User: A lysine on a tetratricopeptide repeat protein from Helicobacter pylori sits among the glutamates of my 67-residue minibinder.

Target: GVLYQKGEGVEKDLTKAAYFYSKACDLKYGGGCGNLGVLYQKGEGVEKDLTKAAYFYSKACELKESFGCGALAVLYINGQGVEKDLTKADQYISKACKLGDQEACEVLKEK

Starting binder: MSPEKAAEFSILLSLYNEVLEVGDEVMEPLAKNGEVSPATRRLIKKAYRKMADNLRRDMEEILEEAQ

Predicted starting complex, target first:
Amino acid sequence: GVLYQKGEGVEKDLTKAAYFYSKACDLKYGGGCGNLGVLYQKGEGVEKDLTKAAYFYSKACELKESFGCGALAVLYINGQGVEKDLTKADQYISKACKLGDQEACEVLKEK
Amino acid sequence: MSPEKAAEFSILLSLYNEVLEVGDEVMEPLAKNGEVSPATRRLIKKAYRKMADNLRRDMEEILEEAQ
């Protein structure tokens, strides 16, 4: 009873997860940057902040995590946390392609 | 499974669910945006699935260690 409640609270503490992913991102683990971006996009464990979400997705993309490039592109497409900019979205899709994401390359060919 | 690994697993599972939810949420406005091709929508959905897959692999490693 009590142990499960305390353990469940610790196990669901996404604020601690945000702290650990912030450290992972500082250590250049791009996956940590991307996970932190999701937490800011949802407002889970941290206060929702789409501008910070875009920043951390950008860091993931710089660290060669192509999913960060795609996530950032969506924020530019929807104007979330950044001003809507389809040209910048295309630039990040192009970077995902260069990182080996074949589907991103196919998107660029359709243009 | 040690209490530390159980706590890590629970955090990873929560984040995995949040990634799937964000993926679903971003797709709704994309489906209504005529400037976005079906290929672009698939790419974006795949990006969030890649994040979720990485978390799932981390969870699988914890389970393998616990035997």

How are replacements judged?

Advisor: Every structure and binding change here is computed, not measured. Each mutant is compared with the working design, the best predicted so far.

User: Binder Glu18, in helix 1, touches that lysine, target Lys42, and nearby Glu44. Is p.Glu18Val an upgrade?

Advisor: Yes, a predicted upgrade, and it joins the working design. Valine keeps both contacts, probably while relieving repulsion from Glu44.

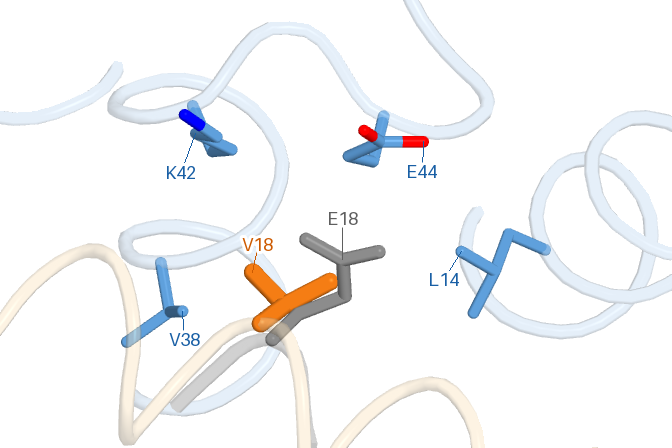
Replacement p.Glu18Val by target Lys42 and Glu44, with the old side chain gray, the new orange and target residues blue. Only one of the repeated predictions is pictured each time, with dashes for its possible hydrogen bonds; the text counts only contacts that most of the models share.

User: Binder Ser14 rests against target Leu14. Is p.Ser14Ala stronger or weaker?

Advisor: Neither, it is predicted about on par, so serine stays. Alanine meets the same leucine, suggesting the hydroxyl adds little.

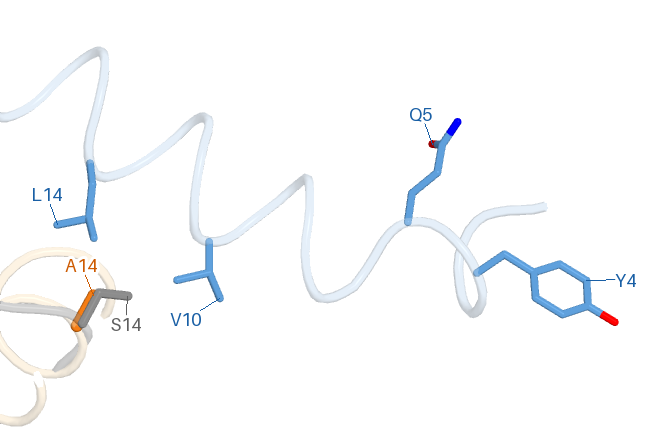
Replacement p.Ser14Ala near target Val10 and Leu14.

User: Binder Val18 touches target Lys42 and Glu44; Ala39, in binder helix 2, touches target Val107 and Glu110. Would binding remain the same with p.Val18Ala/p.Ala39Lys?

Advisor: No, it is predicted to decrease, and both are dropped. Lysine adds target Glu106, but alanine loses Glu44, and binder Arg42 loses its salt bridge to Glu110. Either replacement could be responsible.

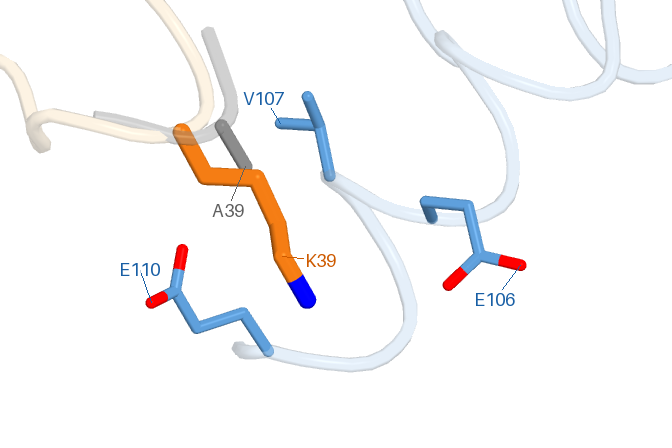
Replacement p.Ala39Lys beside target Glu106, Val107 and Glu110.

User: Leu43, in binder helix 2, lies against target Ile93, Glu103, Ala104 and Val107. Should p.Leu43Met be considered a downgrade?

Advisor: No, a predicted upgrade, which is carried forward. The neighbours are unchanged, so contacts alone don't explain it; flexible methionine may fit them better.

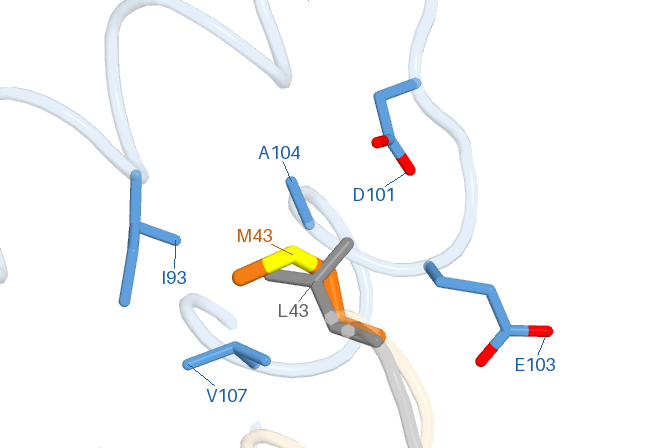
Replacement p.Leu43Met among target Ile93, Glu103, Ala104 and Val107.

User: Further along that helix, binder Tyr48 leans on target Phe67. Would ordering p.Tyr48Ser give me a better binder?

Advisor: No, a far worse one is predicted, so tyrosine stays. Serine still touches Phe67, but the binder sits differently. A large ring probably helps set its orientation.

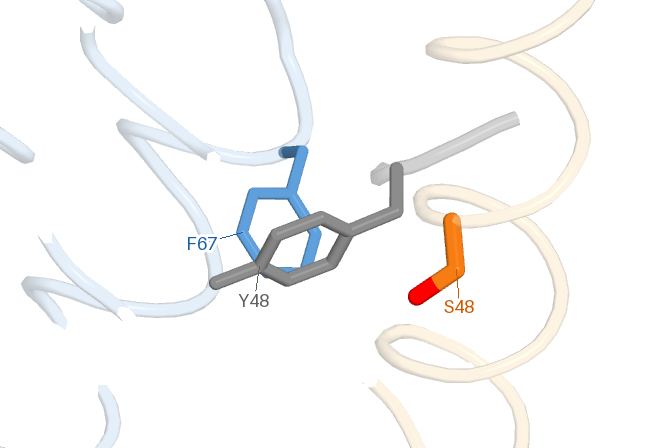
Replacement p.Tyr48Ser by target Phe67, with the old binder laid onto the new pose.

User: Binder Glu25 forms a salt bridge with target Lys42. Glu35, in the binder's loop, pairs with target Lys84 and touches Leu86. Is p.Glu25Lys/p.Glu35Leu an upgrade?

Advisor: No, a large predicted downgrade, and both glutamates stay. The new lysine finds no lasting partner, and the leucine only grazes Lys84. Losing both salt bridges is the likely cost, though their shares can't be separated.

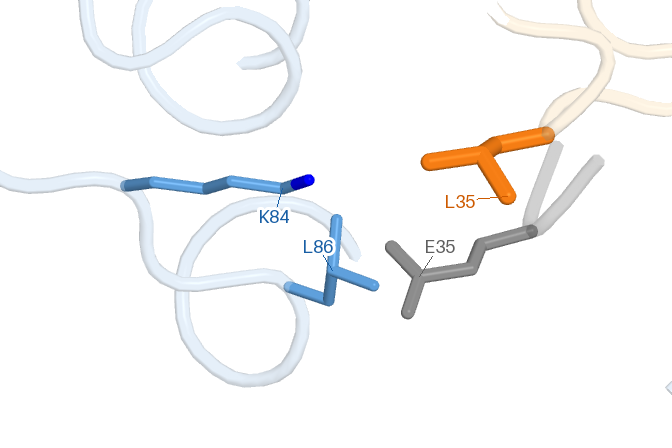
Replacement p.Glu35Leu near target Lys84 and Leu86.

User: Binder Leu15 nestles against target Tyr21, Asn35 and Leu39, while binder Met43 covers the target's Ile93 patch. Is p.Leu15Glu/p.Met43Asn stronger or weaker?

Advisor: Far weaker in the prediction, so it is discarded. Glutamate keeps leucine's neighbours, while asparagine loses Ile93. Both put polar groups on largely nonpolar surfaces, and either may pay for shedding water.

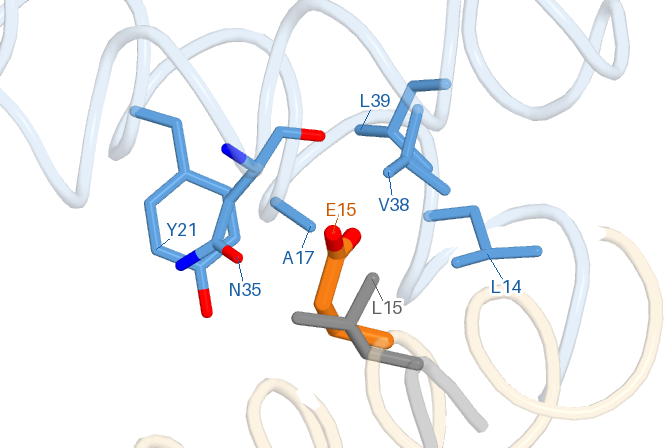
Replacement p.Leu15Glu against target Tyr21, Asn35 and Leu39.

User: Leu30, late in binder helix 1, touches target Ile77. If p.Leu30Gln were the only difference, would binding hold steady?

Advisor: No, predicted binding falls steeply, and leucine stays. Glutamine makes no stable contact, and binder Val26 and Pro29 lose target Val74 and Asn78, respectively. Leucine seems to anchor this end of the helix.

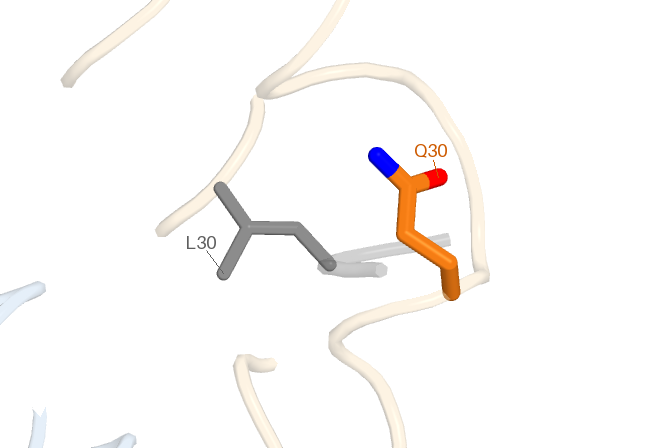
Replacement p.Leu30Gln, with the old binder laid onto the new pose and no target residue close enough to draw.

User: Binder Ser14 still touches target Leu14. With Met43 now in the working design, is p.Ser14Ala a downgrade?

Advisor: No, essentially a lateral move in the prediction, and it isn't adopted. Alanine again keeps the contact, so either small residue appears adequate.

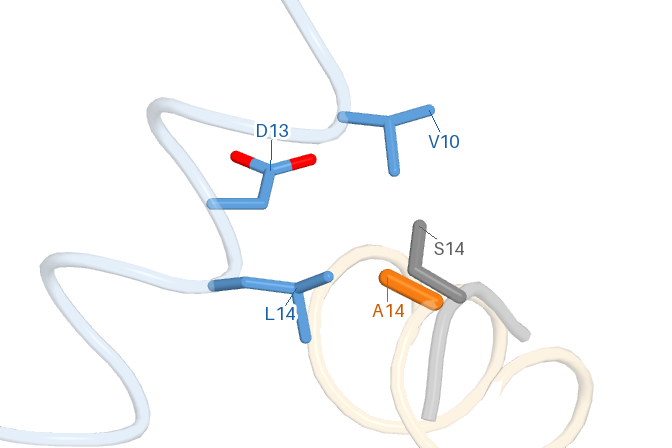
Replacement p.Ser14Ala near target Val10, Asp13 and Leu14.

User: Returning to binder Leu30, against target Ile77, would ordering p.Leu30Glu get me a better binder?

Advisor: No, a much worse one is expected, so leucine remains. Glutamate has no steady partner, and binder Glu21 and Glu25 stop packing against target Lys42. Like glutamine, it probably cannot replace a hydrophobic anchor.

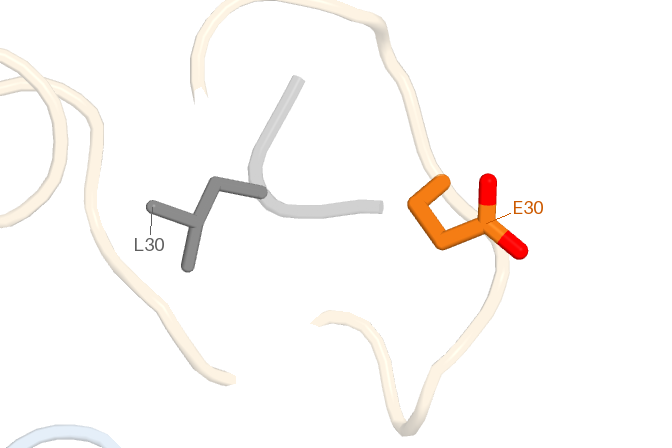
Replacement p.Leu30Glu, with the old binder overlaid on the new pose and no target residue near enough to show.

User: Binder Val19 just brushes target Val38, while Met51, on the other binder helix, touches target Asn35, Val38 and Phe67. Is p.Val19Tyr/p.Met51Gln an upgrade?

Advisor: Yes, a predicted upgrade, and both enter the working design. Tyrosine reaches all three target residues and hydrogen-bonds to Asn35, while glutamine keeps only Phe67. Binder Val18 and Val22 also gain contact with Val38. The ring may take over methionine's role, but neither replacement is tested alone.

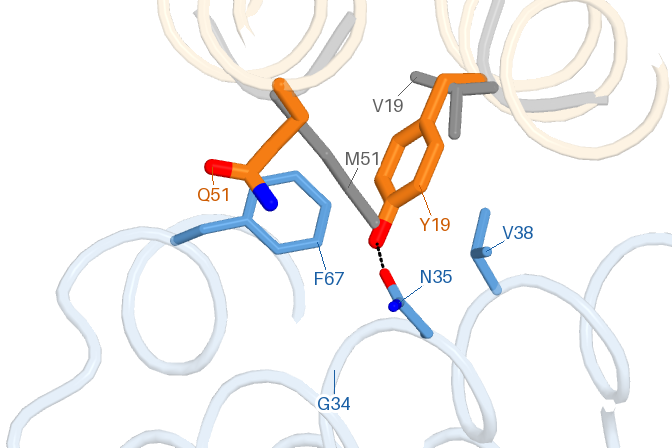
Replacements p.Val19Tyr/p.Met51Gln around target Asn35, Val38 and Phe67.

User: Binder Ser10 hydrogen-bonds to target Asp13, and binder Leu15 meets target Tyr21, Asn35 and Leu39. Is p.Ser10Ala/p.Leu15Met stronger or weaker?

Advisor: Neither, the mutant is modelled about on par and is set aside. Alanine loses the hydrogen bond, while methionine keeps leucine's partners and adds target Leu14. The effects may be small or may cancel.

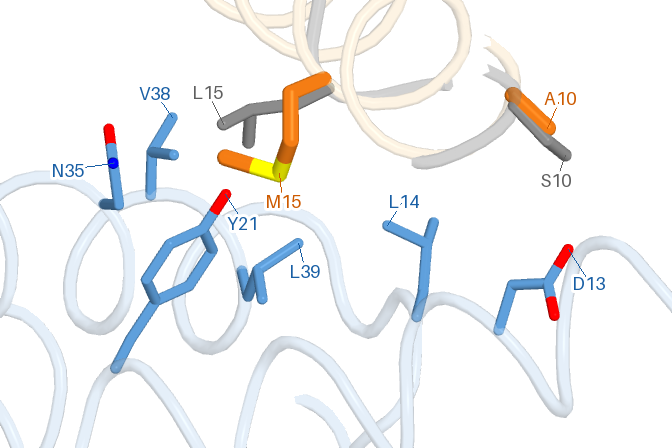
Replacements p.Ser10Ala/p.Leu15Met near target Asp13, Leu14, Tyr21 and Leu39.

User: With p.Leu15Met alone, on that same patch around target Tyr21, would binding remain the same?

Advisor: Yes, predicted binding is about the same, and leucine stays. Methionine again adds target Leu14. Either hydrophobic chain seems to serve, which also suggests that binder Ser10's hydrogen bond matters little.

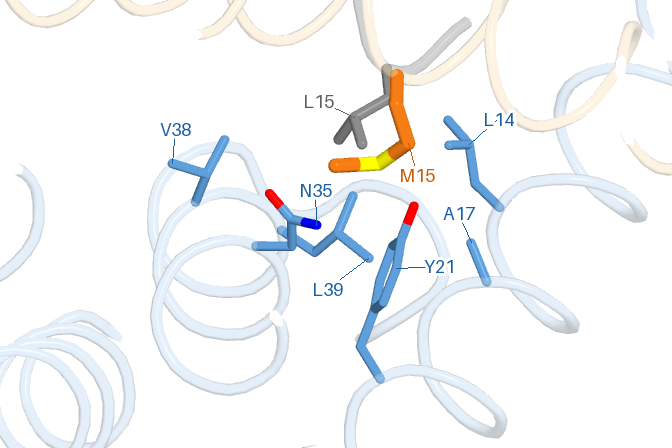
Replacement p.Leu15Met among target Leu14, Tyr21, Asn35 and Leu39.

User: Ala7, early in binder helix 1, has no consistent target contact. Should p.Ala7Glu count as a downgrade?

Advisor: No, a computed lateral move, not carried forward. Glutamate forms a salt bridge with target Lys16 but approaches target Asp13, so attraction and repulsion may offset each other.

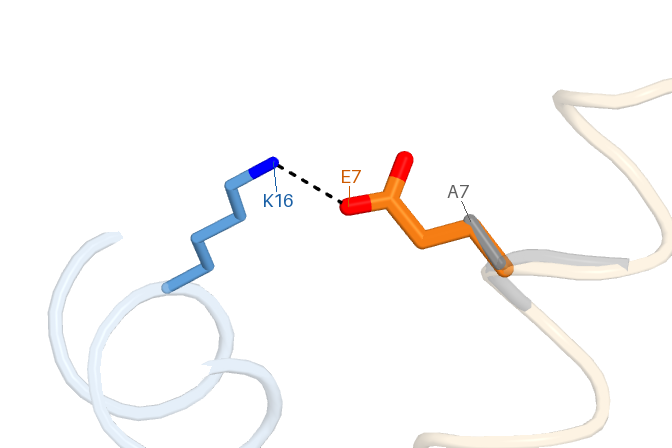
Replacement p.Ala7Glu beside target Lys16.

User: Binder Tyr48 still rests on target Phe67. Would ordering p.Tyr48Phe give me something better?

Advisor: No, an equivalent binder is predicted, so tyrosine stays. Phenylalanine keeps the contact. Taken with the serine mutant, this suggests the ring matters and the hydroxyl is dispensable.

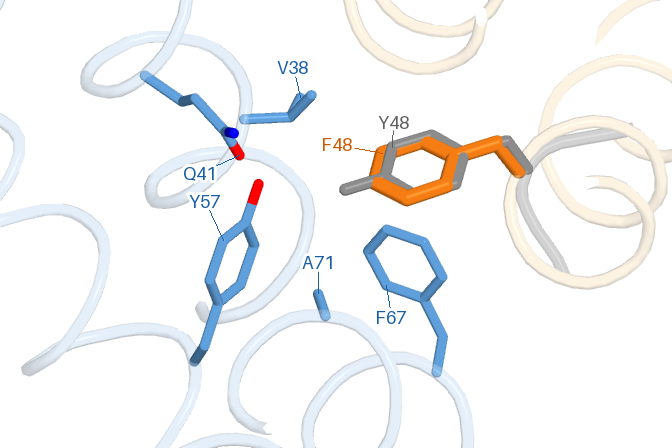
Replacement p.Tyr48Phe near target Gln41, Phe67 and Ala71.

User: Binder Glu35 pairs with target Lys84 and touches Leu86. Is p.Glu35Asp/p.Tyr48Phe, which repeats the ring swap beside target Phe67, an upgrade?

Advisor: No, a predicted sideways move, and neither is kept. Both residues retain their partners. Aspartate preserves the salt bridge, so the loop apparently tolerates a shorter acid.

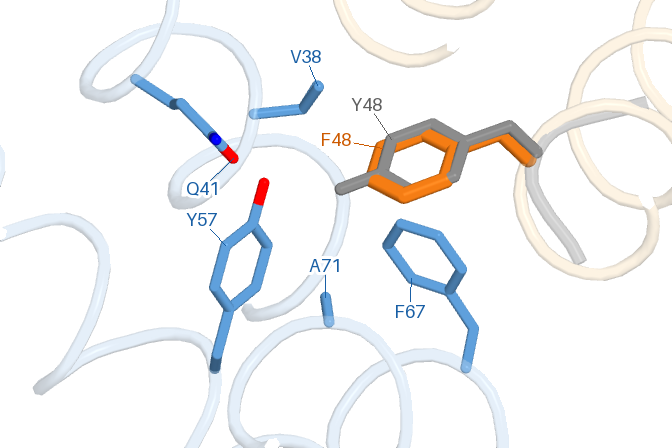
Replacement p.Tyr48Phe with target Val38, Tyr57 and Phe67.

User: Which design comes out best overall?

Advisor: The one carrying p.Glu18Val/p.Val19Tyr/p.Leu43Met/p.Met51Gln, predicted to bind far better than the start.

Its sequence: MSPEKAAEFSILLSLYNVYLEVGDEVMEPLAKNGEVSPATRRMIKKAYRKQADNLRRDMEEILEEAQ

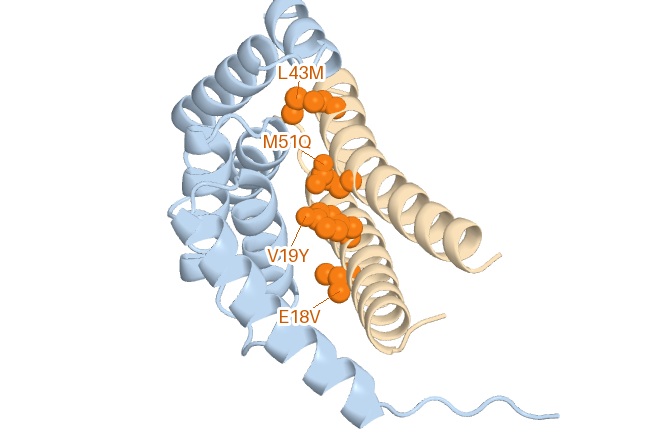
The whole final complex, with the target pale blue, the binder pale orange and side chains that differ from the start as orange spheres.

User: What does this target want from a binder?

Advisor: The predictions favor hydrophobic contacts from both binder helices: leucine at 30 against target Ile77, methionine at 43 against target Ile93 and Val107, an aromatic ring at 48 against target Phe67, and leucine or methionine at 15 against target Tyr21. They also favor tyrosine at binder position 19, reaching target Asn35, together with glutamine at 51.

Charge needs careful placement. The favored designs keep acids at binder positions 25 and 35, facing target Lys42 and Lys84, but use valine at 18, where target Glu44 is close. The replacements tried at binder positions 7, 10 and 14 make little predicted difference.

The predictions argue against a polar residue at binder position 30 or serine at 48. On the evidence of paired replacements only, they also disfavor removing both acids, making 15 and 43 polar, and combining alanine at 18 with lysine at 39.